The target was an OsmC family protein from an Acidimicrobiia bacterium.

Target sequence: MMRIQVDQVDGRRFKVAARGVELIVDDTMEAGGPGDGFRPSELLMGALATCMAGTMLTFARNQDIPVHGISIFVEDETAEHPERIGTMVVDMKVAADATDRQVRSLERVAAACKIHNTLERSPDIQLAFTVKS

Starting nanobody, numbered sequentially along the chain, as is the target: QVKLQESGGGLVQPGGSLRLSCASSVPVSSFLVIGWYRQAPGKQRELVAGIFRGGATDYADSVKGRFTISRDDAKNTVFLQMNSLTTEDTAVYYCNAMLMRGFVMTEYWGQGTQVTVSS

Computed backbone of the complex, before any changes:
């Protein structure tokens, strides 16, 4: 079981924390604020990209394929009704000592990561909601 | 525990055909890749064919066009159809599967099934 905690810092700035690691999410750019944190959609794209990379690296290590570097760019396109991320375009660049067969395997493995599976098979989202005075 | 069990090996004449089966104790869709390796006496184990979770397949050059890997998710079984067999295909054939959980990969191997191609 993975657990995170999100607490409001001030206004539209939030701290996301897990296991002593934290980052800031700040949605105030749309309201004219400083914009000194990640936006929620950027975290979603980052989660996908890093999951793809981690999955590929684990496979590569098991197969003795030397990987020297990974750079990933993710762009999104909005879909409507309802407003959502409709498309994510992932450009994954890998420096590796791999045969052509191994290159095909790396690509197939990257596309089979847990976050990709989660986006294809939407989780059941359960909300408990409480207001305190 | 994941268990893989091969079957379908045997003796066959050159030019003949065999179909190998690998039954899995867990859904085959759970594996990142599942497939076949073979080992002839005195040689290193080599990849024969593999099928990835998404359906993409890969083959060793020496078997391309002659062998076909497929899977039946309902039966938790992977098949290797081997056609146009030659004596150089004589080996023990092993089912191999790779399971990824988080960022930890585990390999599973069957006990092997003998394929002998001789006149």
């Amino acid at each position: 079981m993975m657990r995170i905690q999100v607490d409001q810092v001030d206004g539209r700035r939030f701290k996301v924390a897990a296991r002593g690691v934290e980052l800031i999410v700040d949605d105030t750019m749309e309201a004219g604020g400083p914009g000194d944190g990640f936006r929620p959609s950027e975290l979603l794209m980052g989660a996908l990209a890093t999951c793809m990379a981690g999955t590929m690296l684990t496979f590569a290590r098991n197969q003795d394929i030397p990987v020297h570097g990974i750079s990933i760019f993710v762009e999104d396109e909005t879909a409507e009704h309802p407003e959502r991320i409709g498309t994510m375009v992932v450009d994954m660049k890998v420096a590796a000592d791999a045969t052509d067969r191994q290159v095909r395997s790396l690509e197939r493995v990257a596309a089979a990561c847990k976050i990709h599976n989660t986006l294809e098979r939407s989780p059941d989202i359960q909300l408990a909601f409480t207001v305190k005075s | 525990q994941v268990k893989l069990q091969e079957s379908g090996g045997g003796l066959v004449q050159p030019g003949g055909s065999l179909r190998l089966s690998c039954a899995s104790s867990v859904p085959v869709s759970s594996f990142l890749v599942i497939g076949w390796y073979r080992q002839a006496p005195g040689k290193q184990r080599e990849l024969v064919a593999g099928i990835f979770r998404g359906g993409a397949t890969d083959y060793a050059d020496s078997v391309k066009g002659r062998f076909t890997i497929s899977r039946d998710d309902a039966k938790n079984t992977v098949f290797l159809q081997m056609n146009s067999l030659t004596t150089e295909d004589t080996a023990v054939y092993y089912c191999n599967a790779m399971l990824m959980r988080g960022f930890v990969m585990t390999e599973y191997w069957g006990q092997g099934t003998q394929v002998t191609v001789s006149s």

All structures and outcomes described here were computed, and none was measured experimentally.

## Variant 1

F52L+T57V+D58G+F103V was predicted to destabilize the complex severely. In the starting design, which served as the parent sequence, F52 of CDR2 lay against S105, R108 and V109 on a target helix. Binder D58 contacted target R101 and formed a salt bridge with target R104, while binder T57 only grazed target R108. In CDR3, F103 rested on G54 and T55 of another target helix and made a backbone hydrogen bond to target T58. The variant could not be placed reliably on the target. Removing two aromatic rings and a charge probably cost too much, although their separate effects were unresolved.

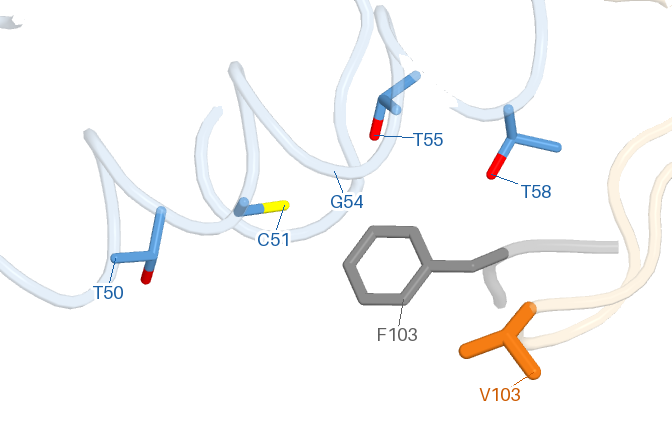
F103V, overlaid on the parent pose, near target G54, T55 and T58, with the old side chain in gray, the new one in orange and target residues in blue. In every panel, a dashed line is a polar contact in that particular model; the description keeps to bonds found in a majority of the models.

## Variant 2

With M98E+F103S+M105T, predicted affinity fell sharply. All three edits lay in CDR3, where M98 had touched target F59 and M105 had touched target F59 and N62. No dependable pose emerged. Methionine can mold itself around an aromatic ring, so introducing charged or small polar residues here and at binder position 103 plausibly stripped the loop of its hydrophobic contact surface.

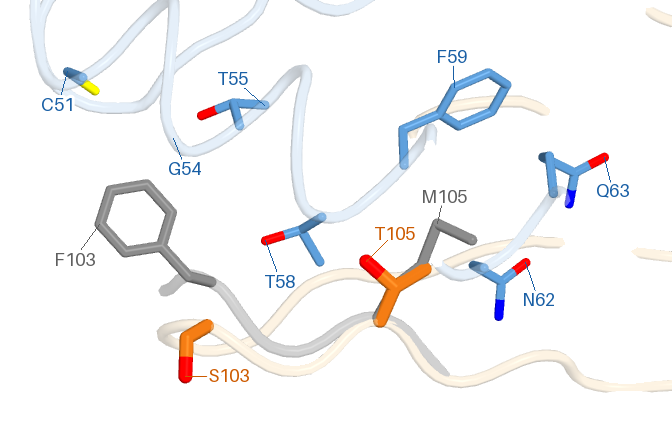
F103S and M105T, overlaid on the parent pose, near target G54, T55, T58, F59 and N62.

## Variant 3

The modelled interface deteriorated greatly with F52S+F103P+V104I, leaving the binder's position uncertain. Binder V104 had only brushed target T58, making the two phenylalanine edits the likelier causes. Serine is too short to span the target's S105, R108 and V109 as F52 had, and proline both removes a ring and constrains the CDR3 backbone.

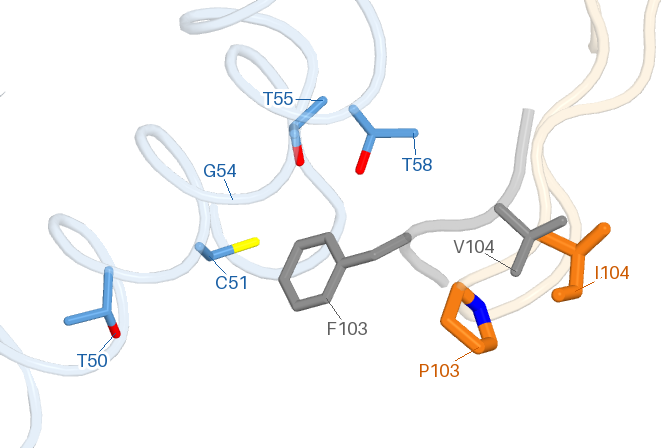
F103P and V104I, overlaid on the parent pose, near target G54, T55 and T58.

## Variant 4

F52E+R53K+D58Y+F103L was predicted to impair binding severely. Binder R53, in CDR2, had hydrogen-bonded to the backbone of A112 in a target loop. The new contacts could not be established. Lysine retained the charge at position 53, but glutamate put a charge where F52 had met target V109, tyrosine could not replace the D58 salt bridge, and leucine offered less surface than F103. Any of these changes may have contributed.

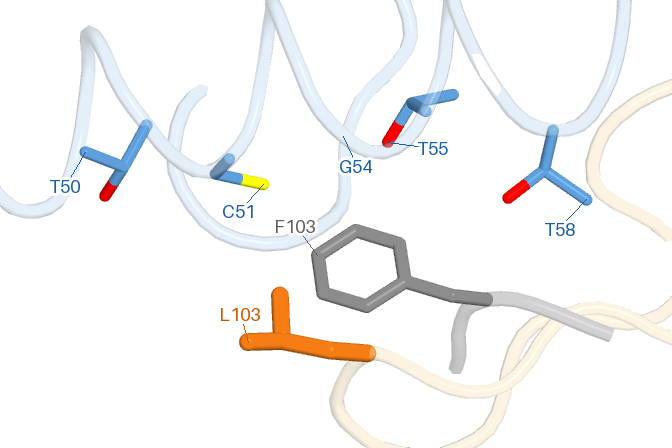
F103L and target residues T50, C51, G54, T55 and T58.

## Variant 5

Predicted affinity dropped steeply for R53F+D58G+E107I, and no convincing arrangement of the complex was found. Binder E107, in CDR3, had lain at the edge of the interface, in faint contact with target N62 and Q63. Both of the binder's contacting phenylalanines were intact, so they alone were evidently insufficient. The edits removed the side chains that bonded to target A112 and R104 and put a hydrophobic group beside two target amides.

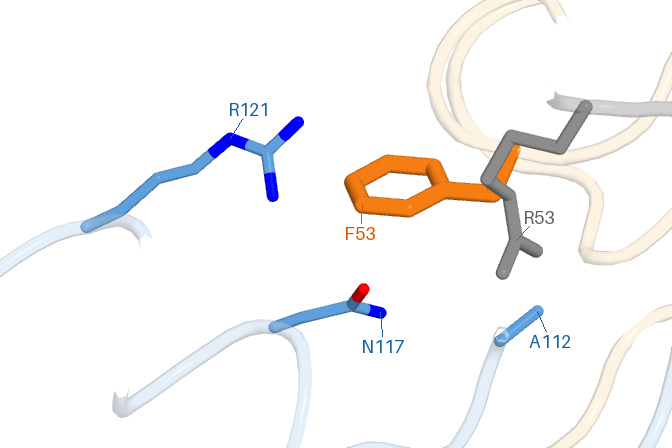
R53F and target residues A112, N117 and R121.

## Variant 6

For F52L+R53Y+M100I+F103P, the complex was predicted to be far less stable. Binder M100, in CDR3, had leaned against target T58. The variant had no well-defined pose. Branched isoleucine may have fitted the helix less readily than flexible methionine, but the simultaneous loss of F52 and F103 could equally have accounted for the result.

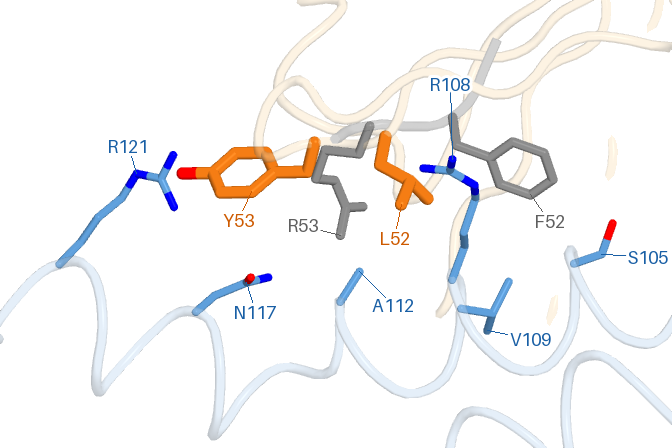
F52L and R53Y near target S105, R108, V109, A112 and N117.

## Variant 7

F52M+R53K+F103Y made the modelled interface much worse. Each edit was chemically conservative, yet the binder could no longer be positioned with confidence. Methionine lacks the flat face that F52 had presented to the target helix, and tyrosine adds a hydroxyl that might be poorly accommodated near target G54 and T55. Without new contacts to examine, both explanations remained tentative.

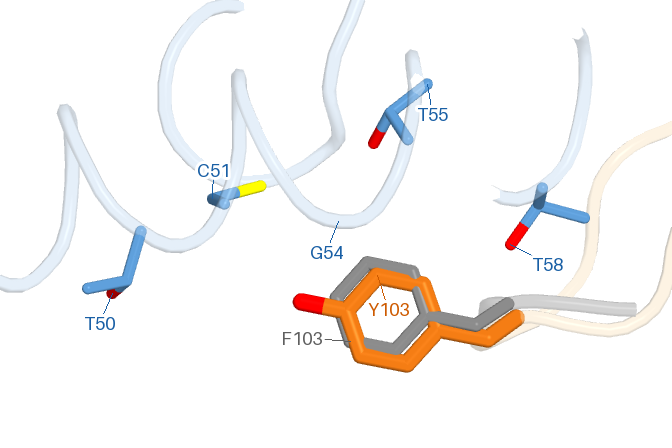
F103Y and target residues T50, C51, G54, T55 and T58.

## Variant 8

A large fall in predicted affinity followed R53Y+M98G+F103R+M105F. No reliable pose was obtained. Glycine removed the binder side chain that had met target F59 from position 98, and arginine brought a charge to the uncharged target patch at G54 and T55. Phenylalanine kept binder position 105 hydrophobic but may have been too rigid beside target F59 and N62.

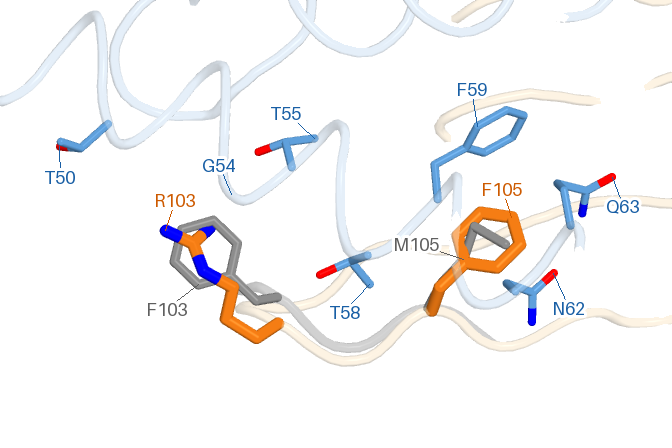
F103R and M105F near target G54, T55, T58, F59 and N62.

## Variant 9

V104T+E107Y was predicted to destabilize the complex substantially, and its pose was unresolved. Binder V104 and E107 had made only marginal contact, with target T58 and with target N62 and Q63 respectively, so the contacts did not explain a loss this large. An effect on the shape of CDR3 was possible.

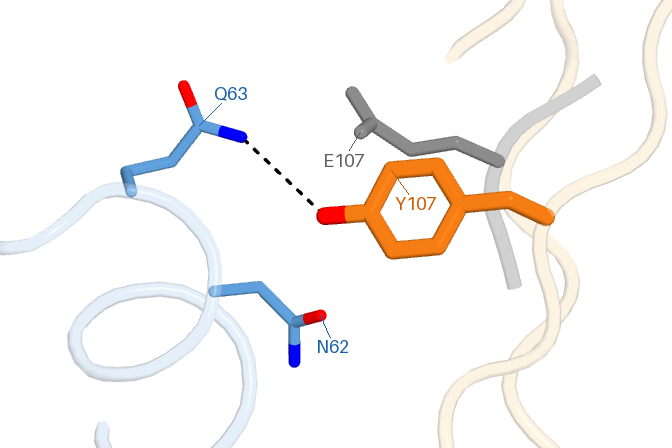
E107Y and target residues N62 and Q63.

## Variant 10

L32H+R53L+F103D was predicted to impair binding heavily. Binder L32, in CDR1, had made a hydrophobic contact with target V109. The variant adopted no trustworthy pose. Histidine is a more polar partner for valine, leucine could not reproduce the R53 hydrogen bond, and aspartate at position 103 would probably have had to shed water without gaining a countercharge.

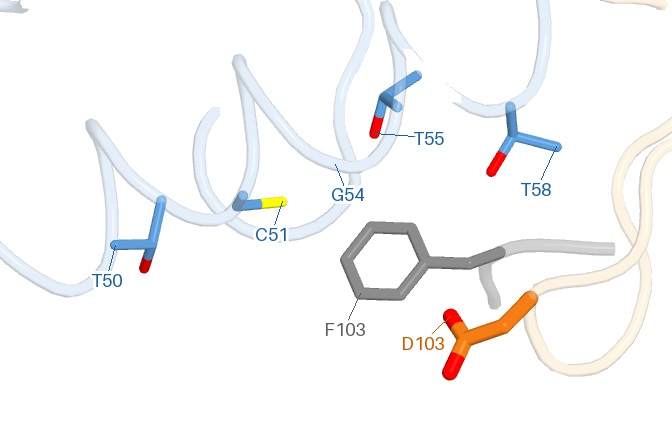
F103D, overlaid on the parent pose, near target G54, T55 and T58.

## Variant 11

L32I+Y59D+F103W+M105L was predicted to stabilize the complex greatly, and the variant became the parent sequence. Binder I32 kept the contact with target V109 and also reached target A112. W103 preserved the contacts with target G54 and T55 and the backbone hydrogen bond to target T58, while L105 retained target F59 and N62. Binder D59, in CDR2, lightly touched target R101, whereas Y59 had made no persistent contact.

Glycine leaves an open patch on a helix, and the broad tryptophan ring may have covered target G54 more fully. The aspartate may also have benefited from the nearby arginine. Because the four edits came together, none could be credited alone.

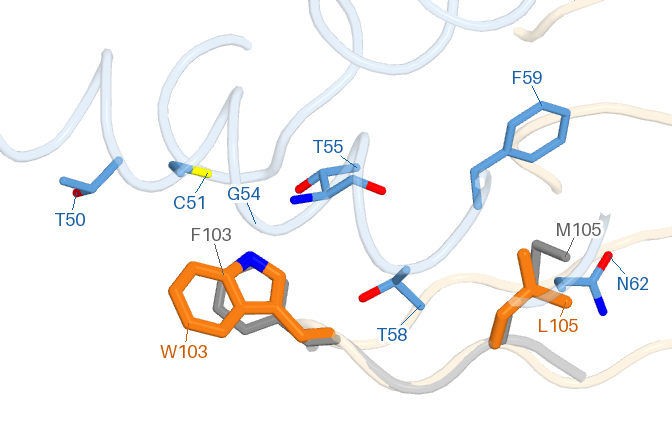
F103W and M105L near target G54, T55, T58, F59 and N62.

## Variant 12

I32V+R53K left predicted affinity essentially unchanged, and the parent sequence was retained. The shorter V32 kept target A112 but lost target V109. Binder K53 hydrogen-bonded to target N117 in place of the arginine's bond to the A112 backbone, and binder D58 gained a salt bridge with target R101. Gains and losses may have cancelled. The tolerance of lysine here suggested that R53K had not been the main liability in variants 4 and 7.

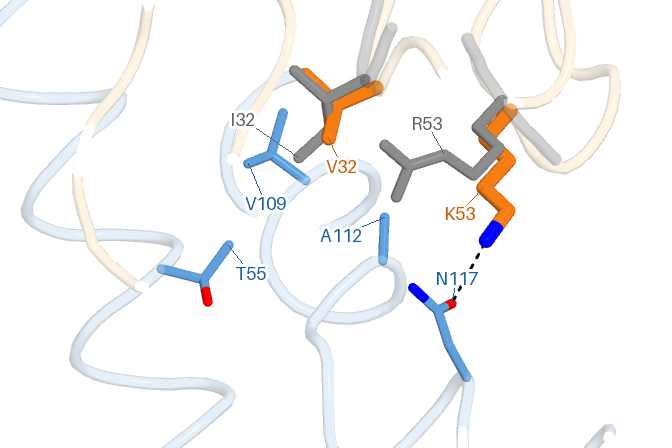
I32V and R53K near target T55, V109, A112 and N117.

## Variant 13

The modelled interface improved with V33L+R53M, and both edits were carried into the parent sequence. In CDR1, V33 had scarcely reached target F59, whereas the longer L33 settled against it. Binder M53 exchanged the hydrogen bond to target A112 for a nonpolar contact with the same residue, indicating that this bond was dispensable.

Contacts also shifted around target R101, which gained salt bridges with binder D58 and D61 and a backbone hydrogen bond with binder D59, while losing contact with framework residue L47. The predicted gain could have come from closer hydrophobic fit, from this rearrangement, or from both.

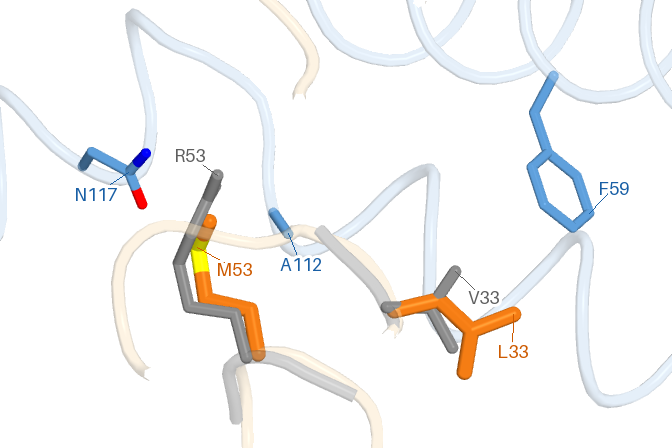
R53M and V33L near target F59, A112 and N117.

## Variant 14

With F52L+D59T, predicted affinity fell far below that of the parent sequence, which was kept. Binder L52 touched only target R108, having lost S105 and V109, and neighboring M53 lost its contact with target A112. Binder T59 merely grazed target R101, without the backbone hydrogen bond that D59 had made. The phenylalanine ring appeared to hold CDR2 against the helix, consistent with the poor outcome of every variant that replaced it, although D59T may have shared responsibility.

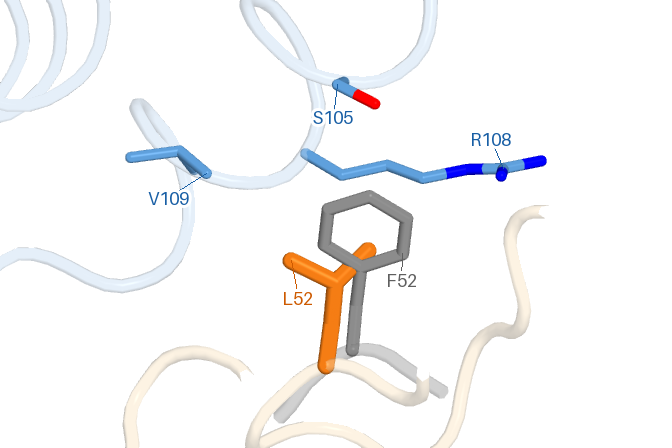
F52L and target residues S105, R108 and V109.

## Variant 15

S29D+G54L+E107Q was predicted to improve binding, and all three edits were retained. Neither S29 in CDR1 nor G54 in CDR2 had made lasting contact with the target. Binder D29 now formed a salt bridge with R121 in a target loop, and binder L54 nestled against target A111, A112 and H116. Binder Q107 preserved a hydrogen bond to target N62 that E107 made in the parent sequence.

At target R101, binder L47 regained contact and added a backbone hydrogen bond, while the bonds from binder D59 and D61 disappeared. Engaging additional target surface from two previously idle positions plausibly explained the improvement, though no edit was isolated.

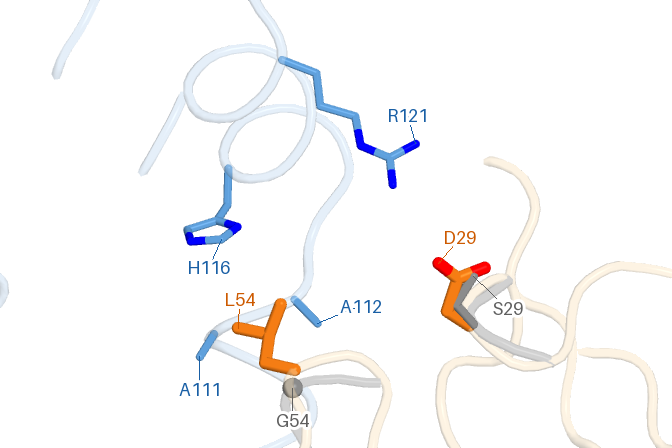
G54L and S29D near target A111, A112, H116 and R121.

## Final design and target preferences

Variant 15 was the best design overall, with a confidently modelled interface and a predicted affinity far above that of the starting nanobody.

Final sequence: QVKLQESGGGLVQPGGSLRLSCASSVPVDSFILIGWYRQAPGKQRELVAGIFMLGATDDADSVKGRFTISRDDAKNTVFLQMNSLTTEDTAVYYCNAMLMRGWVLTQYWGQGTQVTVSS

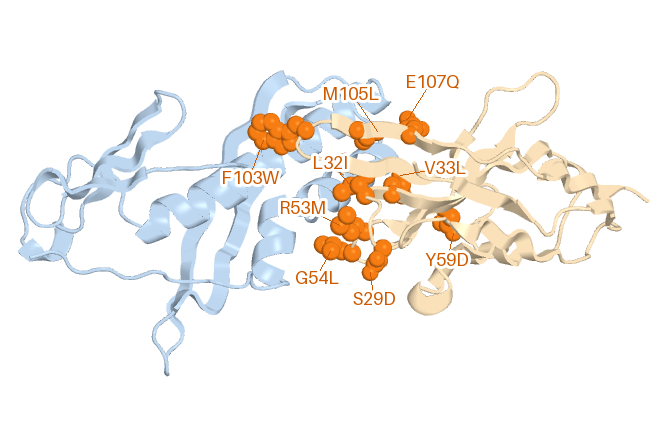
The whole final complex, with the target in pale blue, the binder in pale orange and side chains that differ from the start as orange spheres.

The predictions favored an aromatic residue on each of two target helices: binder F52 across S105, R108 and V109, and binder W103 over G54, with a backbone hydrogen bond to T58. Aliphatic side chains surrounded them. Binder M98, M100 and L105 covered target T55, T58, F59 and N62, while binder I32, M53 and L54 covered V109, A111, A112 and H116. The small binder residue A56 lay against target R108. Binder L33 accompanied a predicted gain, although its contact with target F59 was not evident in the final model.

At the margins, the predictions favored acidic residues facing target arginines, with binder D58 at R101 and binder D29 at R121, and a hydrogen-bonding side chain such as binder Q107 at target N62. Framework L47 also engaged target R101.

The changes to avoid, inferred from combined edits, were replacing binder F52 or D58, shrinking or adding polarity to position 103, and giving up hydrophobic side chains at 32, 98 or 105. Aromatic residues at binder position 53 and large hydrophobic residues at 107 likewise appeared only in variants predicted to bind much more weakly.